# Designing a minibinder for a Campylobacter coli Fic/DOC protein

The target was a Fic/DOC family protein from Campylobacter coli.

Target sequence: MIDKVLKFLDDGIPKNDFDRQLLASNLVGATNLIELNKKERIITLQAAKKLELNPIKGNFDYQHLKDIHKALFKDVYTWAGKDRMEVGLHGNFGKYAPNGTITNFVPGKDLNVTAQQIFTWLKEDNYLTNSKDLNDFAKNLAEFARNLNALHPFREGNGRTQRIFLNELAKNAGYKLDLNLKESRLKSQPSLVVGLKAYP

Starting binder: SEEEQKELLKRIVKEILKREFGMESDIEVIYSEEEEAFIVRVKAEKDGEERKFEFDVEKEVLENPEVVENLLKFVFEWRMLEAELD

All structures and binding outcomes here came from computer prediction, and none was measured in an experiment.

## The flanks and the tail

The first step introduced E20K+E60I+E82Q into the starting binder, and predicted binding weakened. E60, in the binder's second helix, had formed a salt bridge with the target's K197. Isoleucine still leaned on that lysine but could not pair with its charge. In the binder's C-terminal tail, E82 had rested against target K7, whereas glutamine only grazed K95 and H152. Position 20, in the first helix, had no stable contact either way. The lost salt bridge was a plausible cost, though the changes were not tested separately, and the starting binder remained the running best.

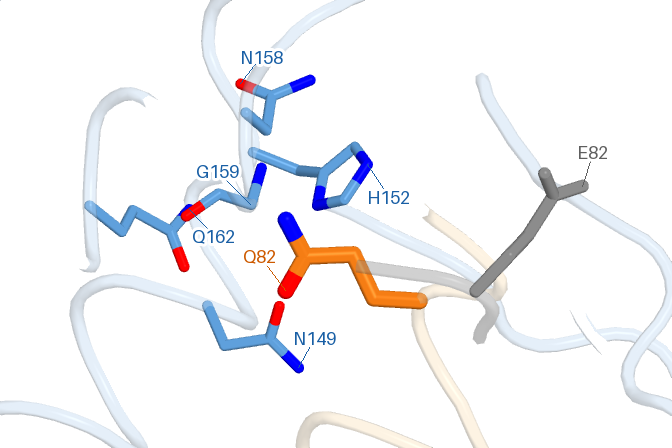
E82Q near target N149, H152 and Q162, with the old binder laid onto the new pose and, as in every close-up, the old side chain gray, the new one orange and target residues blue. Here and below, any dashes link polar atoms that lie close in one sampled model; only those that persist from model to model count as bonds in the text.

Next came L85V, which left predicted affinity about level and was not kept. This tail leucine had only brushed the target's R163 and L181, and the shorter valine made no lasting contact. There was apparently little to lose here at this stage.

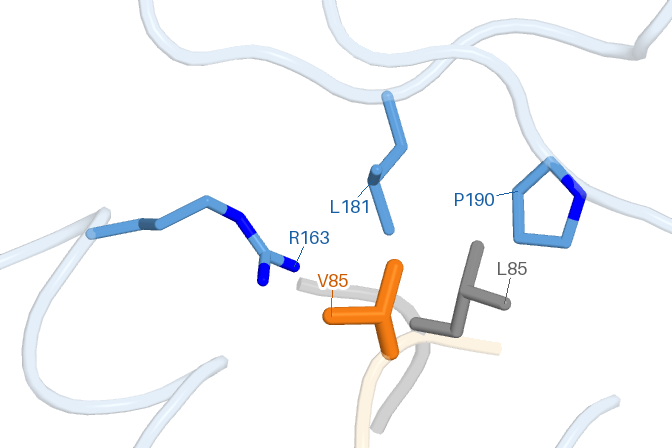
L85V with target R163, L181 and P190.

## The long third helix

With E20P+L72A, the binder suffered a large loss of predicted binding, and no reliable bound arrangement emerged. L72, in the third helix, had sat against the target's V194, and alanine would remove most of that hydrophobic surface. E20 had no regular partner, but proline lacks the backbone NH that a helix needs and could have disturbed the fold. Either change might have been responsible, and both were dropped.

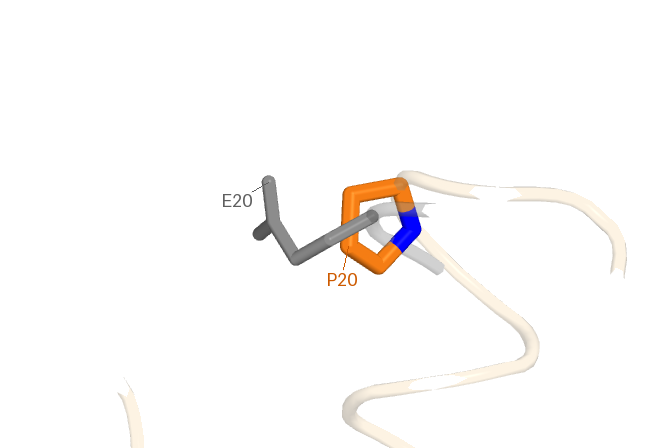
E20P, with the variant laid onto the earlier design's pose and no target residue close enough to be drawn.

The next step examined E77R, which diminished predicted binding. The binder's E77 had lain just within reach of the target's R146, so arginine would put two positive charges close together. Repulsion was a reasonable explanation, but the variant's placement was too uncertain to confirm it.

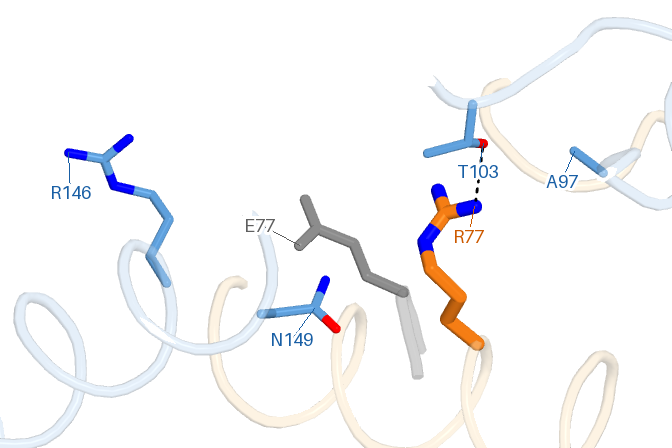
E77R with target A97, T103, R146 and N149.

When V57L+L71K+D86T went into the running best, predicted binding fell sharply, again without a trustworthy pose. The binder's L71 had nestled against target V194 and L196, a greasy patch poorly suited to charged lysine. V57, in the third strand, had only skimmed V194. The terminal D86 had leaned on target R160 and made a backbone hydrogen bond to it. Burying a lysine seemed the likeliest problem, although the trio could not be disentangled.

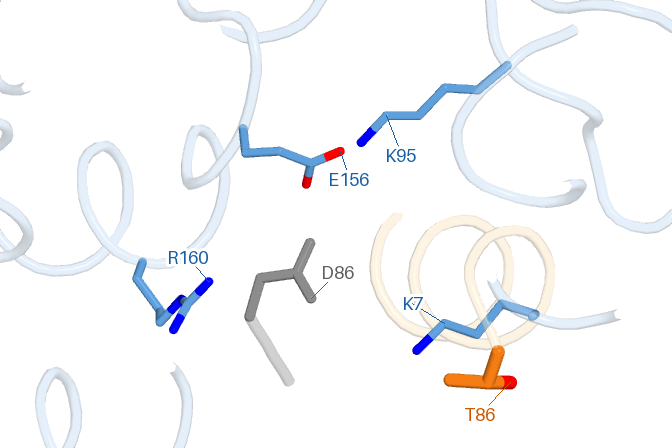
D86T near target K7, K95, E156 and R160, with the variant laid onto the earlier design's pose.

## The sheet and the helix beside it

For I39R+E49K+R79Y, predicted affinity went up, and all three changes were carried forward. In the binder's second strand, I39 had rested on target R185. Arginine instead hydrogen-bonded to S184 and S191, its long polar side chain suiting those hydroxyl-bearing partners. K49, in the third strand, came lightly against target N99 and G100, where glutamate had made no persistent contact. In the third helix, Y79 kept arginine's faint contact with target L192 and also grazed P98. The gain belonged to the set, and it came despite losing the salt bridge from binder D56 to target K182.

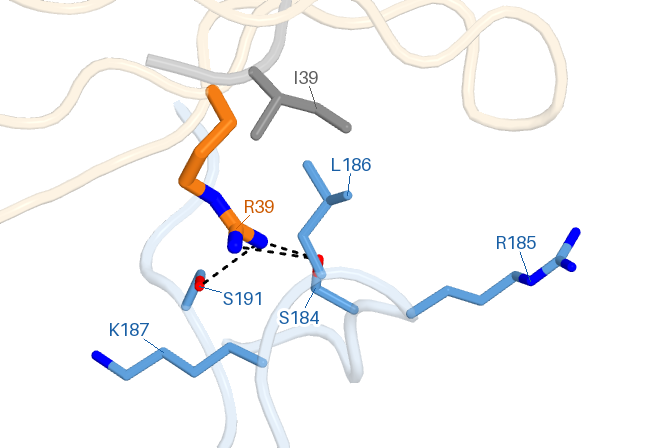
I39R with target S184, R185 and S191 among its neighbors.

Taking on E66K brought a further improvement in computed binding, making this the running best. At the start of the binder's third helix, glutamate and lysine both lay against target N135, so the local contact did not explain the gain. Farther away, binder E54 picked up contacts with the target's R185 backbone and L186, perhaps reflecting a small shift in how the proteins met.

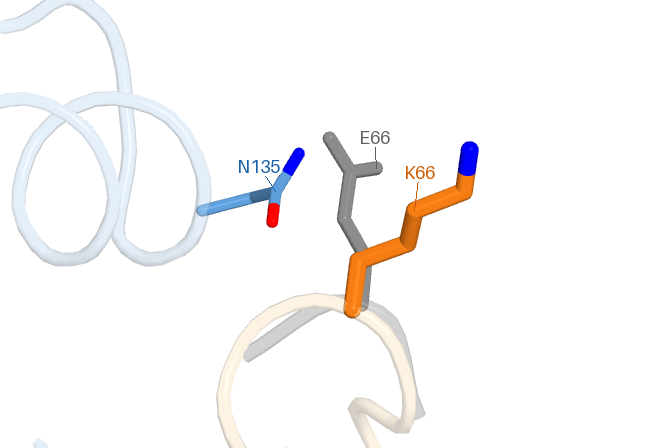
E66K beside target N135.

R41E was examined next, and it reduced predicted binding. The binder's R41, in the second strand, had stood near the target's R185, so reversing its charge might have seemed helpful. Yet glutamate found no stable partner, and binder E54 lost a backbone hydrogen bond to target S191. Removing a like-charge pair was not enough, and arginine stayed.

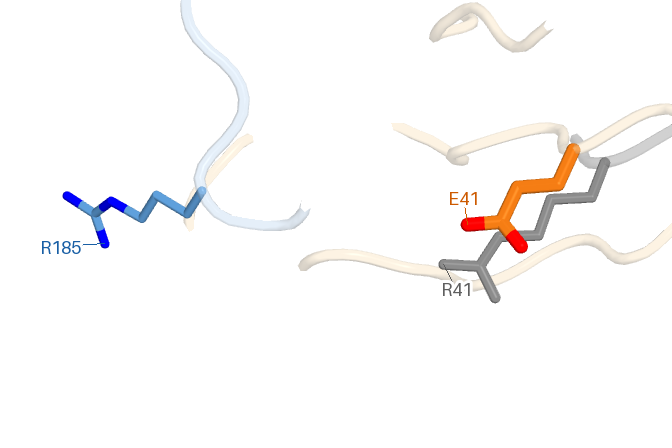
R41E near target R185.

When N70S was introduced, modelled binding weakened. From the third helix, N70 had covered both A138 and K139 on a target helix, while the smaller serine reached only A138. A salt bridge that had by then formed between binder E20 and target R146 also disappeared. Asparagine's extra reach probably helped seat the two helices together.

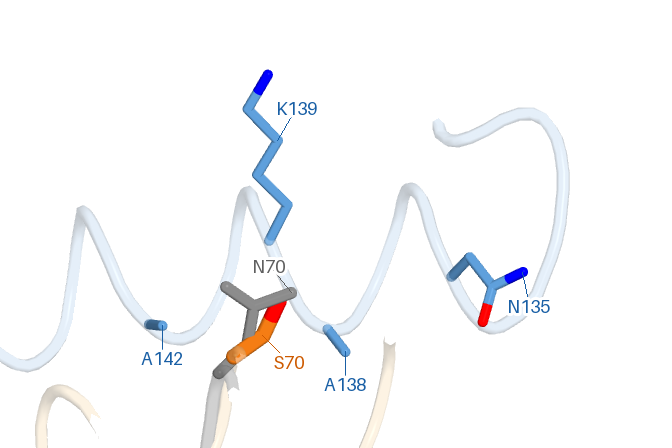
N70S with target N135, A138, K139 and A142.

## Around the target's V194

Predicted affinity dropped steeply with L72I. The binder's leucine had pressed against target V194, but isoleucine did not hold that contact, and binder E58 slipped away from target D178 and V193. The two side chains are equally large and similarly hydrophobic, but isoleucine branches closer to the backbone. Together with the earlier alanine-containing variant, this suggested that the site depended on leucine's particular shape and reach.

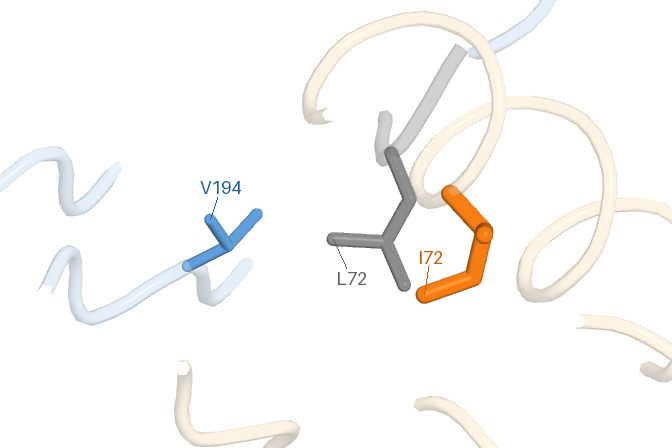
L72I beside target V194.

Giving the binder V61T improved predicted binding, and the change was kept. In the second helix, valine had touched target G195 and L196. Threonine stayed against G195 and added a hydrogen bond to the L196 backbone, while binder L71 also gained contact with G195. Threonine is nearly valine's shape with a hydroxyl replacing one methyl, which likely let it satisfy a backbone polar group without needing more room.

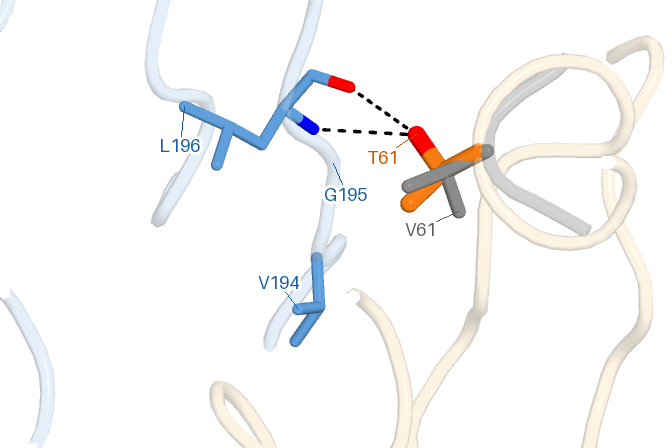
V61T with target V194, G195 and L196.

The following step tested D56E+M80V, which enhanced predicted binding and became the running best. Position 56 sat where the binder's third strand paired with a target strand. Glutamate did what aspartate had been doing, making backbone hydrogen bonds to L192 and V194, touching V193, and forming the salt bridge to K182, which had by then returned. V80, at the end of the third helix, grazed target P98 as well as methionine's neighbor A97. Elsewhere, binder N64 gained a hydrogen bond to target N135, and E82 a salt bridge to K95. Those indirect gains may have mattered, but neither change could be credited alone.

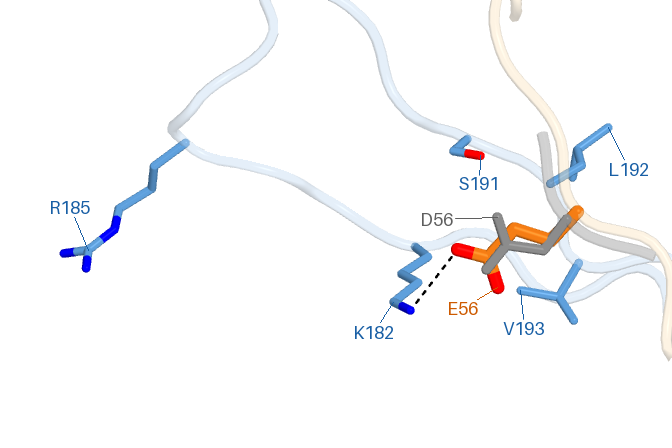
D56E with target K182, L192 and V193 among its neighbors.

## The paired strand and the charged rim

When E54S+E58T+L85E entered the running best, predicted binding weakened greatly. In the binder's third strand, T58 kept the backbone pairing with target V194 but lost glutamate's contacts with D178 and G195. S54 retained only a slight touch on target S191, where E54 had also brushed P190 and L192. Binder L85 had by now settled against target L192, and glutamate, a poor partner for leucine, gave up that contact. Hydrogen bonds from binder W78, Y79 and E82 vanished too, suggesting a broad loosening that could not be pinned on one change.

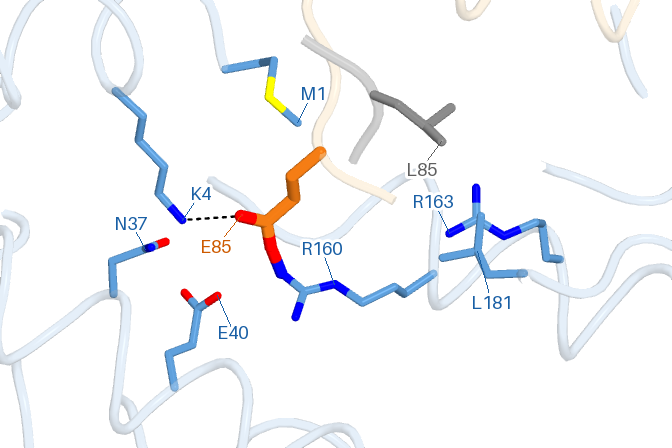
L85E with target K4, R160, R163 and L181 among its neighbors.

With E20K+E54K, computed affinity went down. Binder K54 found a hydrogen bond to target S188, but K20 could not replace E20's salt bridge to target R146. Binder E77 lost its own bridge to R146, and F74 lost contact with both R146 and L141. Disruption around that arginine was a plausible cause, although position 20 was never changed alone.

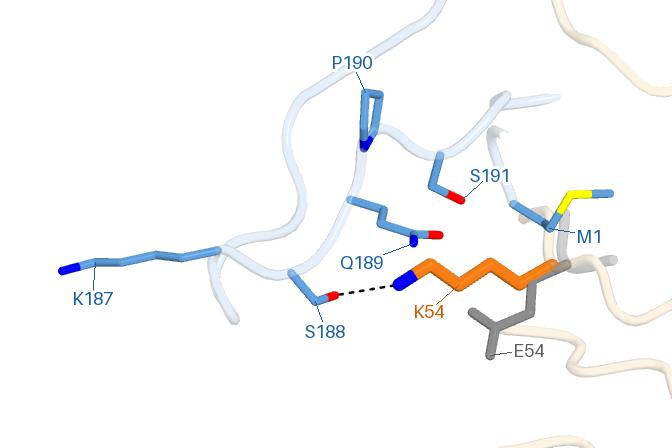
E54K with target K187, S188, P190 and S191 among its neighbors.

Adopting E84Q made essentially no difference to predicted binding, so it was left out. In the binder's tail, E84 had leaned on target K4 and formed a salt bridge, while neutral glutamine made no sustained contact. This peripheral pair evidently contributed little, perhaps because water competes well for exposed charges.

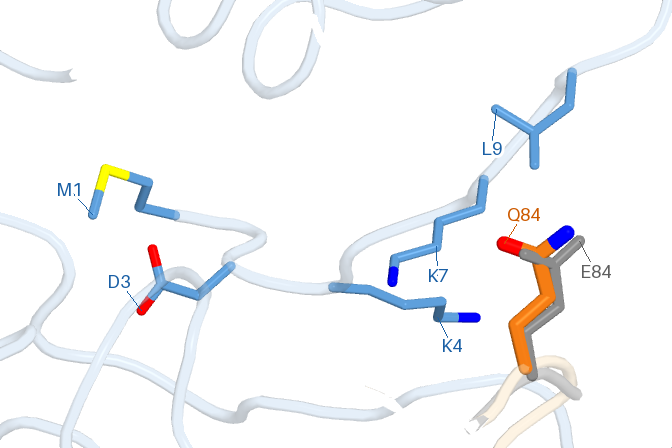
E84Q with target D3, K4 and K7 among its neighbors.

E77A came under examination next, and predicted binding declined. By this point the binder's E77 lay along target R146, formed a salt bridge with it and hydrogen-bonded to N149. Alanine did none of this, and binder F74 also lost touch with R146. Since both removing and reversing the charge had hurt, an acidic side chain appeared to suit this position.

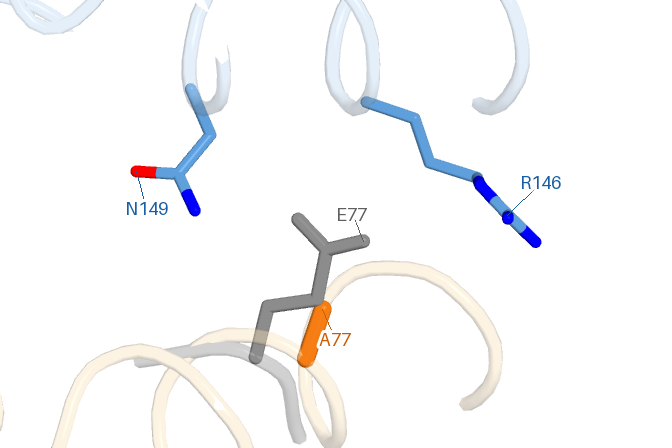
E77A with target R146 and N149.

When E56F was introduced, modelled binding stayed about the same, and glutamate was retained. Phenylalanine gave up the salt bridge to target K182 but laid its ring against K182, S191 and V193. The backbone hydrogen bonds to L192 and V194 survived. Added packing may have offset the lost charge pair, with the strand pairing common to all three residues tried here.

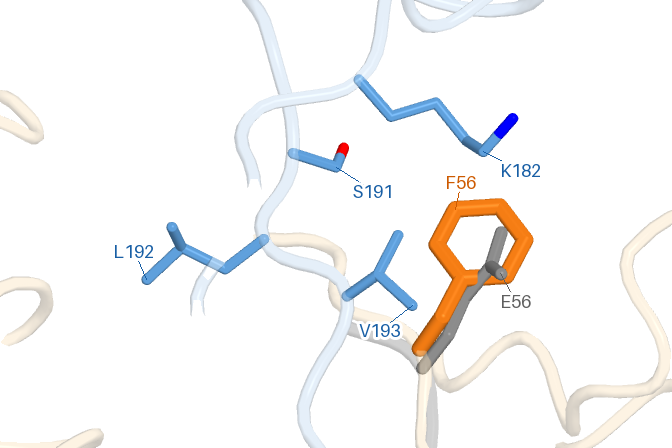
E56F with target K182, S191, L192 and V193.

For F55T+T61H, the prediction was a large loss of affinity. In the third strand, F55 had only brushed target S191 and L192, and threonine gained a hydrogen bond to the L192 backbone. However, H61 kept only the contact with target G195, losing threonine's bond to L196, and binder E58 lost its backbone pairing with V194. The bulkier histidine may have pried the strands apart, or removing phenylalanine may have unsettled the binder's own packing.

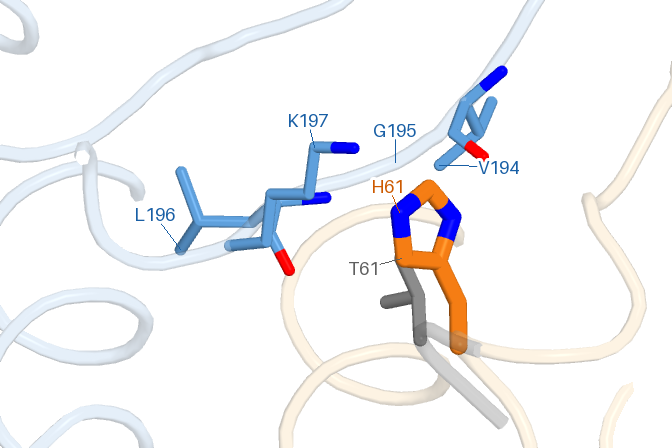
T61H with target V194, G195, L196 and K197.

## The whole interface

The best design overall carried I39R+E49K+R79Y, E66K, V61T and D56E+M80V. It was predicted to bind far better than the starting binder, with a confidently modelled interface.

Final binder: SEEEQKELLKRIVKEILKREFGMESDIEVIYSEEEEAFRVRVKAEKDGKERKFEFEVEKETLENPKVVENLLKFVFEWYVLEAELD

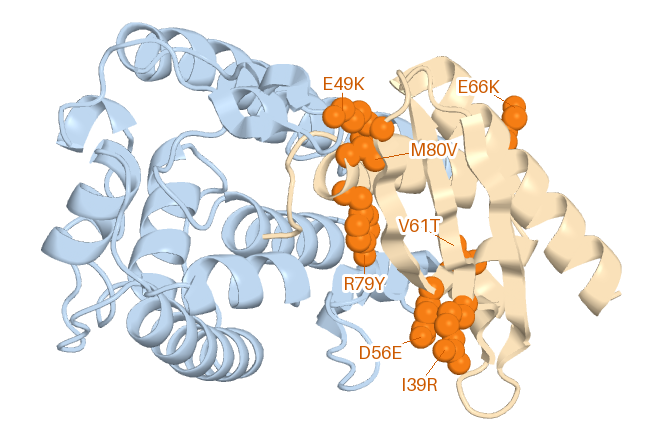
The whole final complex, with the target pale blue, the binder pale orange and the side chains that differ from the start as orange spheres.

The predictions favored a binder that paired its backbone with the target's L192 and V194 through positions 56 and 58. Position 56 accepted an acidic or an aromatic side chain, while position 61 did best with a small threonine bonding to the L196 backbone. The third helix supplied the hydrophobic center, with V67, L71, F74, V75 and W78 covering the target's helices and strands, although these were never varied singly. Leucine was preferred at 72 even though it had no steady target contact in the final model, so its role may have been partly structural.

Around that center, the models favored glutamate at 77, and probably at 20, facing the target's R146, along with asparagine at 70. They also preferred lysine at 66 and arginine at 41, for reasons the contacts left unclear. The tail's charge at 84 was dispensable. The changes they argued against were isoleucine at 72, serine at 70 and loss of the acid at 77. Less certainly, since these came in combinations, they also disfavored a charge at 71 or 85, a bulky residue at 61 and proline in the first helix.